Q: An arginine juts from a helix of the target, a STAS/SEC14 domain-containing protein, beside a row of hydrophobic side chains. What suits a minibinder to this surface?

Target: MLYYESPEALVSWNQEIKTVVIEWKGFATRDEYQIPLNKSLELLIANKATKSIANTLKFSAISPADQQWFSEVWFPKAEEAGLKYMALITPEKAVARSILKRLDSELVGSYVTENFDSLEEAVRWLAQTK

Starting binder: SELARRFRRRFFRELEDLAREYVRVRRRERAARARGADPGEIEALEARLRPLRTRLRPYVPALFSGAILVPDDELAALKAEQ

A: All structures and binding effects here are computed, not measured. Each design mutates the template, the best binder so far, and is compared with it.

Q: What does Leu15→Tyr + Tyr22→Asn do in helix 1?

A: The modelled interface deteriorates. Tyr15 keeps leucine's contact with target Ile99 and adds a hydrogen bond to its backbone. But the short Asn22 loses tyrosine's hydrogen bond to target Asp104 and its packing against Leu107, which may outweigh that gain.

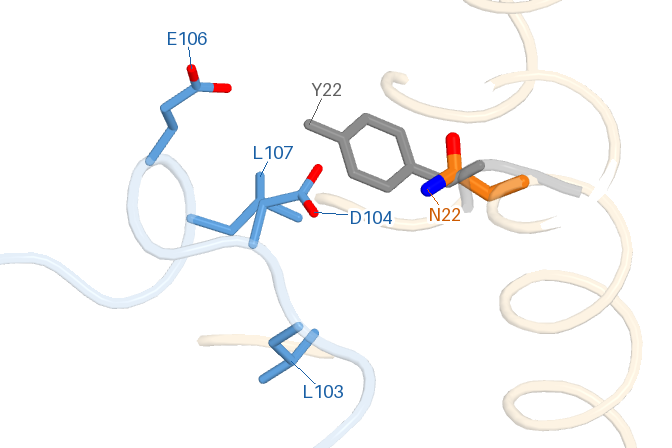
Tyr22→Asn near target Asp104 and Leu107, with the old side chain gray, the new one orange and target residues blue. Dashes in these pictures mark polar contacts in a single prediction; the description keeps to bonds found in a majority of the models.

Q: And Ile68→Val + Leu75→Phe?

A: This pair also worsens the modelled interface. Loop residue 68 keeps its backbone hydrogen bonds to target Ser60 and Ile62, but trades contact with Ala61 for Phe59. In helix 3, Phe75 loses target Phe27, so the ring may fit less well than leucine.

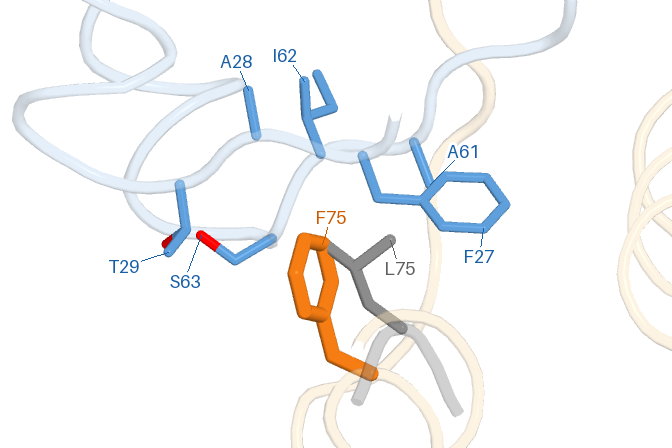
Leu75→Phe among target Phe27, Thr29 and Ala61 to Ser63.

Q: What about Ala19→Lys + Val70→Asn?

A: The modelled interface deteriorates sharply, with no reliable placement of the binder. Ala19 only grazes target Ile99 and Leu103, while Val70 rests against target Ala61. Both surroundings are hydrophobic and may disfavor these polar replacements.

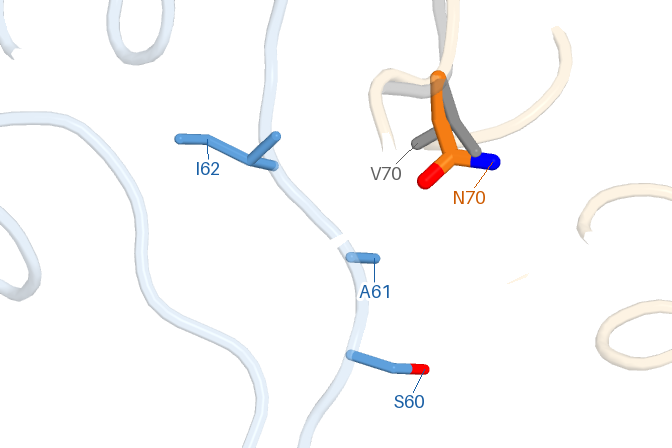
Val70→Asn with target Ser60, Ala61 and Ile62.

Q: How does Arg8→Glu + Phe64→Gln fare?

A: The modelled interface gets much worse, and the binder's position is uncertain. Arg8 forms a salt bridge with target Glu92, which glutamate could repel. Phe64, in helix 2, sits among target Phe75, Met86, Val108 and Tyr111. Either change could be responsible.

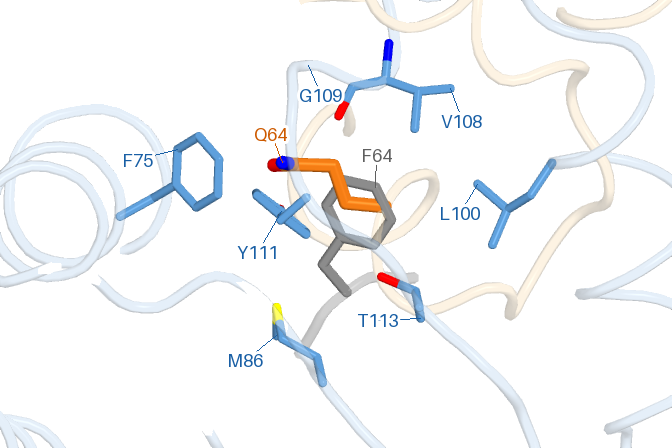
Phe64→Gln overlaid on the template's pose, near target Phe75, Met86, Val108 and Tyr111.

Q: What comes of Leu69→Asn + Gln82→Ser?

A: A large deterioration of the modelled interface follows, leaving no trustworthy pose. Leu69 lies against target Ile62 and Gln67, and the terminal Gln82 hydrogen-bonds to the backbone of target Phe27. A polar asparagine and a shorter serine plausibly give up these holds.

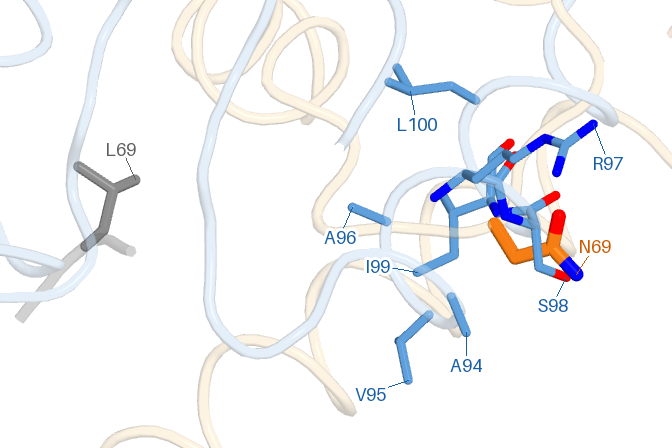
Leu69→Asn overlaid on the template's pose, with target Ala94 to Leu100.

Q: And Leu15→Ile + Lys79→Leu?

A: The modelled interface deteriorates, and the new contacts are too uncertain to read. Leucine cannot reproduce the salt bridge from Lys79 to target Glu32. Isoleucine, branched near the backbone, may also sit less comfortably against target Ile99.

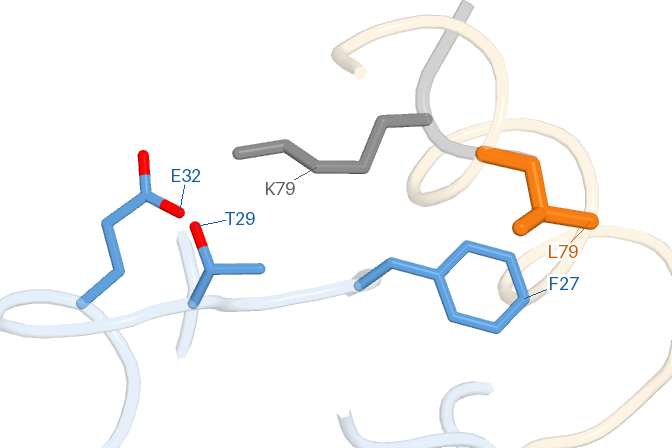
Lys79→Leu overlaid on the template's pose, with target Phe27, Thr29 and Glu32.

Q: What about Leu15→Met + Val23→Trp?

A: The modelled interface improves, and this becomes the template. Flexible Met15 retains the contact with target Ile99. Trp23 lies against the target's arginine, Arg102, which valine hardly reaches, although binder Glu16 loses its salt bridge there. The added packing may help, but neither mutation is tested alone.

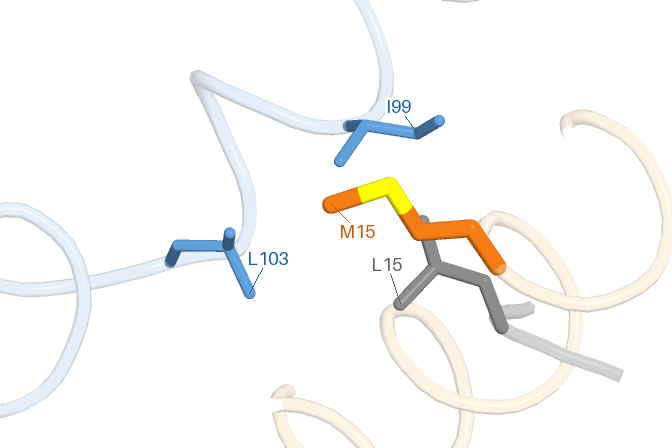
Leu15→Met beside target Ile99 and Leu103.

Q: How does Ala4→Val + Trp23→Tyr fare?

A: The modelled interface deteriorates greatly. Near the start of helix 1, Val4 loses alanine's contact with target Phe59, while the smaller ring of Tyr23 only brushes target Arg102. Lost packing at both places may explain it.

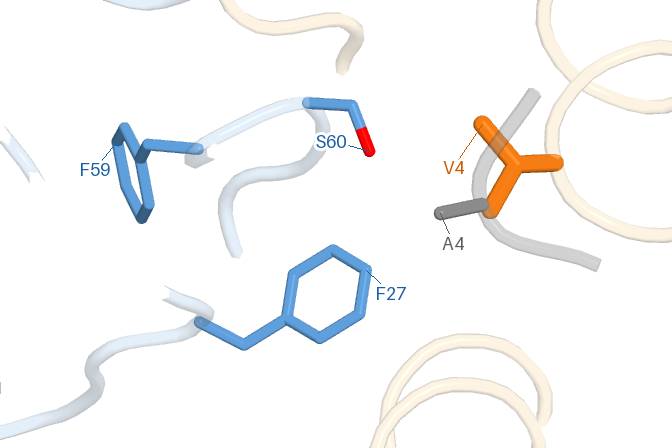
Ala4→Val near target Phe27, Phe59 and Ser60.

Q: What does Pro61→Tyr + Phe64→Pro do?

A: It makes the modelled interface far worse. Residue 61 shifts from target Gln67 and Phe70 to Ser71 and Phe75. Pro64 loses target Phe75, Met86 and Val108 and, lacking a backbone amide hydrogen, may distort helix 2.

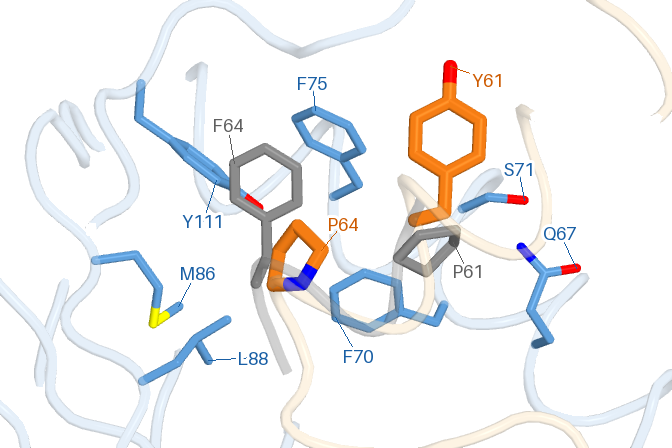
Pro61→Tyr + Phe64→Pro near target Phe70, Ser71, Phe75 and Tyr111.

Q: And Arg53→Met + Pro71→Ile?

A: Here the modelled interface deteriorates. Met53, in helix 2, still touches target Glu106 and Leu107, but cannot form arginine's salt bridge to Glu106, a likely cost. In the loop, Pro71 grazes target Pro64, and isoleucine finds no lasting partner.

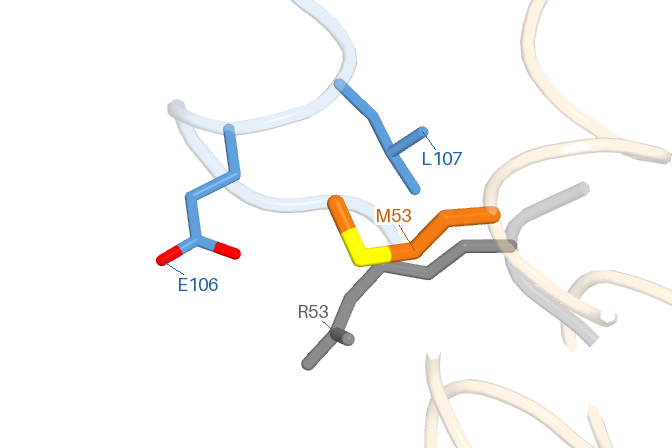
Arg53→Met beside target Glu106 and Leu107.

Q: What comes of Pro61→Gly + Phe64→Gln?

A: The modelled interface improves, so both mutations join the template. Gly61 gives up most of proline's packing, and Gln64 exchanges the ring's hydrophobic contacts for a hydrogen bond to the backbone of target Val108. Binder Arg8 and Glu16 regain salt bridges to target Glu92 and Arg102. Glycine may give glutamine freedom to settle, or the earlier setback with Gln64 may owe more to Glu8.

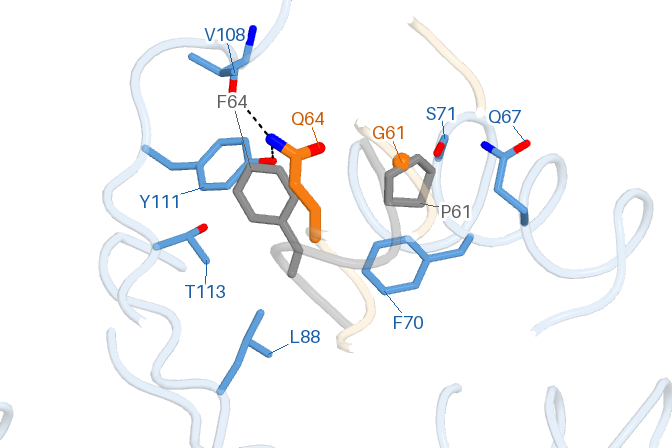
Pro61→Gly + Phe64→Gln near target Gln67, Phe70 and Val108.

Q: What about Ala19→Val + Trp23→Val?

A: Again the modelled interface improves, giving a new template. Val19 nestles against target Arg102 and Leu103, where alanine scarcely makes contact. Trp23 by now only skims Arg102, as does its replacement, so the extra hydrophobic bulk at 19 is the likelier explanation, though it is not isolated.

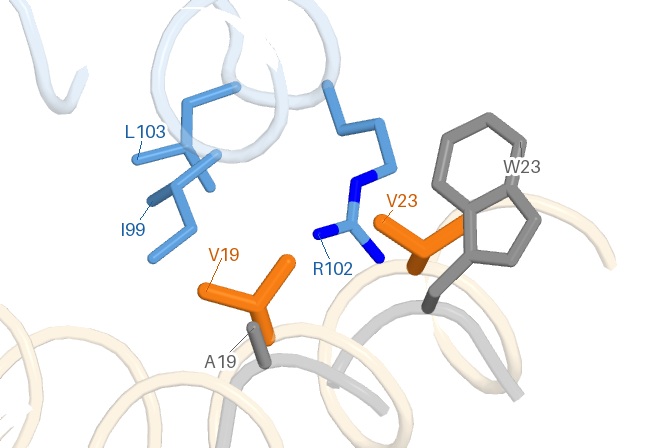
Ala19→Val + Trp23→Val beside target Ile99, Arg102 and Leu103.

Q: And Met15→Val + Val19→Glu?

A: The modelled interface deteriorates. Val15 still meets target Ile99. Glu19 keeps its packing and bridges to target Arg102, but binder Glu16 loses its own bridge. One ion pair thus replaces another, perhaps at the cost of putting charge beside target Leu103.

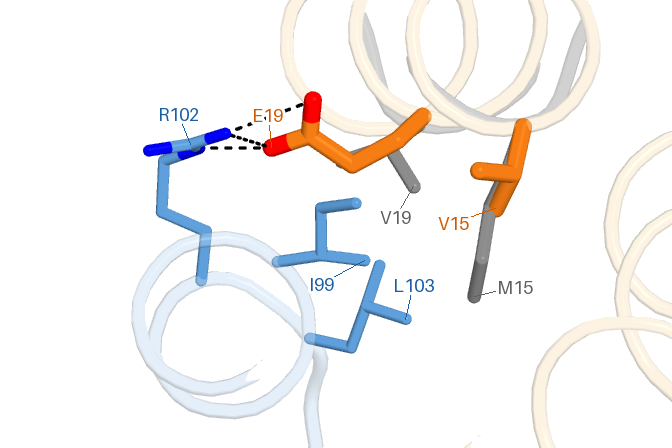
Met15→Val + Val19→Glu beside target Ile99, Arg102 and Leu103.

Q: How does Ala62→Leu + Ile68→Met fare?

A: The modelled interface suffers a large deterioration. Residue 62, in helix 2, remains marginal, and Met68 keeps the backbone bonds to target Ser60 and Ile62. Binder Leu69 loses target Ile62, among other losses, but the mutated residues' contacts do not explain so large an effect.

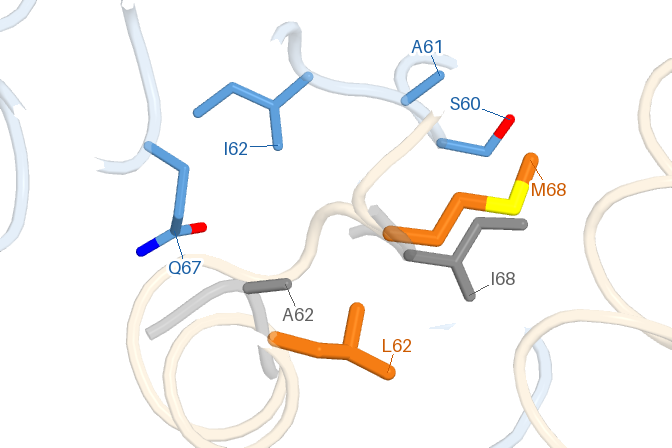
Ala62→Leu + Ile68→Met near target Ser60 to Ile62 and Gln67.

Q: What does Val23→Glu + Leu78→Ile do?

A: It worsens the modelled interface. Glu23 gains a salt bridge to target Arg102, but Ile78, in helix 3, loses leucine's contact with target Phe27. Binder Arg8 also parts from target Glu92, and these losses may outweigh the new pairing.

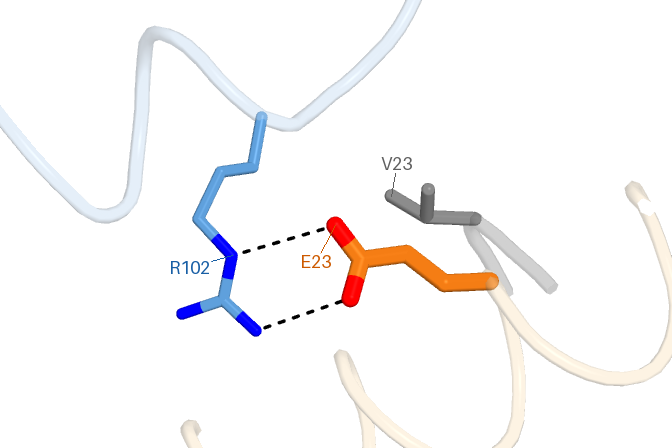
Val23→Glu beside target Arg102.

Q: What about Met15→Arg + Arg30→Lys?

A: The modelled interface deteriorates steeply. Arg15 still touches target Ile99 and pairs with Glu92, but binder Arg8 loses that partner. Lys30 does not keep arginine's bridge to target Asp104, suggesting that reach and shape matter as well as charge.

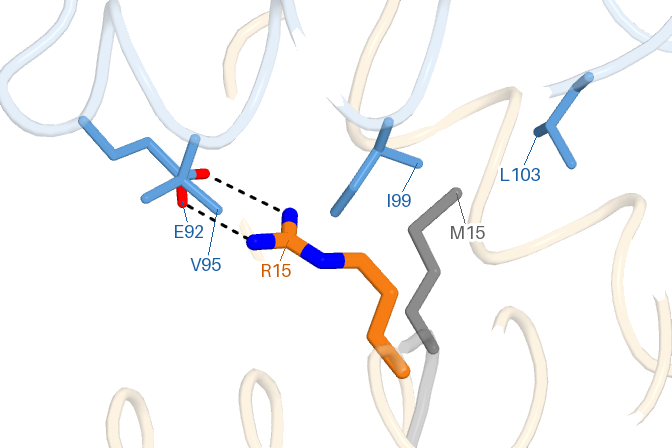
Met15→Arg among target Glu92, Val95, Ile99 and Leu103.

Q: And Arg8→Glu + Glu16→Tyr?

A: With these, the modelled interface deteriorates. Glu8 puts a negative charge beside target Glu92 in place of a salt bridge, and Tyr16 gives up the bridge to target Arg102. Both plausibly weaken the charge match.

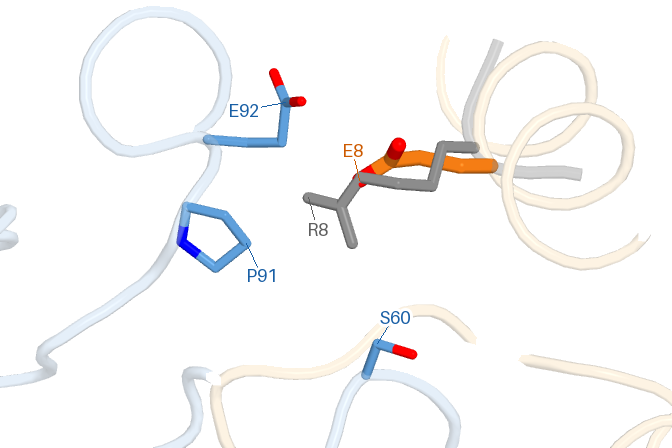
Arg8→Glu near target Ser60, Pro91 and Glu92.

Q: Which design comes out best overall?

A: It carries Leu15→Met + Ala19→Val + Pro61→Gly + Phe64→Gln, with position 23 back to valine. Its modelled interface is greatly improved over the start and is predicted with confidence.

Final binder: SELARRFRRRFFREMEDLVREYVRVRRRERAARARGADPGEIEALEARLRPLRTRLRPYVGALQSGAILVPDDELAALKAEQ

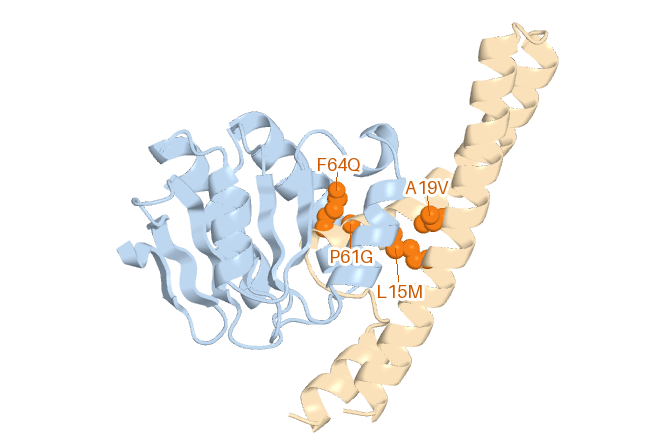
The final complex, with the target pale blue, the binder pale orange and side chains that differ from the start as orange spheres.

Q: What does this target want from a binder?

A: The mutations come in pairs, so preferences at single positions are inferences. The predictions favor hydrophobic Phe12, Met15, Val19 and Leu63 along the target's Val95 to Leu103 stretch, and Tyr22 reaching target Asp104 and Leu107. Around these they favor opposite charges: binder Arg8 facing target Glu92, Glu16 facing Arg102, Arg26 and Arg30 facing Asp104, and Arg53 facing Glu106.

They also favor a hydrogen-bonding Gln64 together with Gly61, a loop whose nonpolar residues 68 to 70 run along the backbone of target Ser60 to Ile62, and Leu75 and Leu78 against target Phe27. They argue against an acid at binder position 8, charge at 15 or 19, proline at 64, asparagine at 69 or 70, and new salt bridges that merely displace existing ones.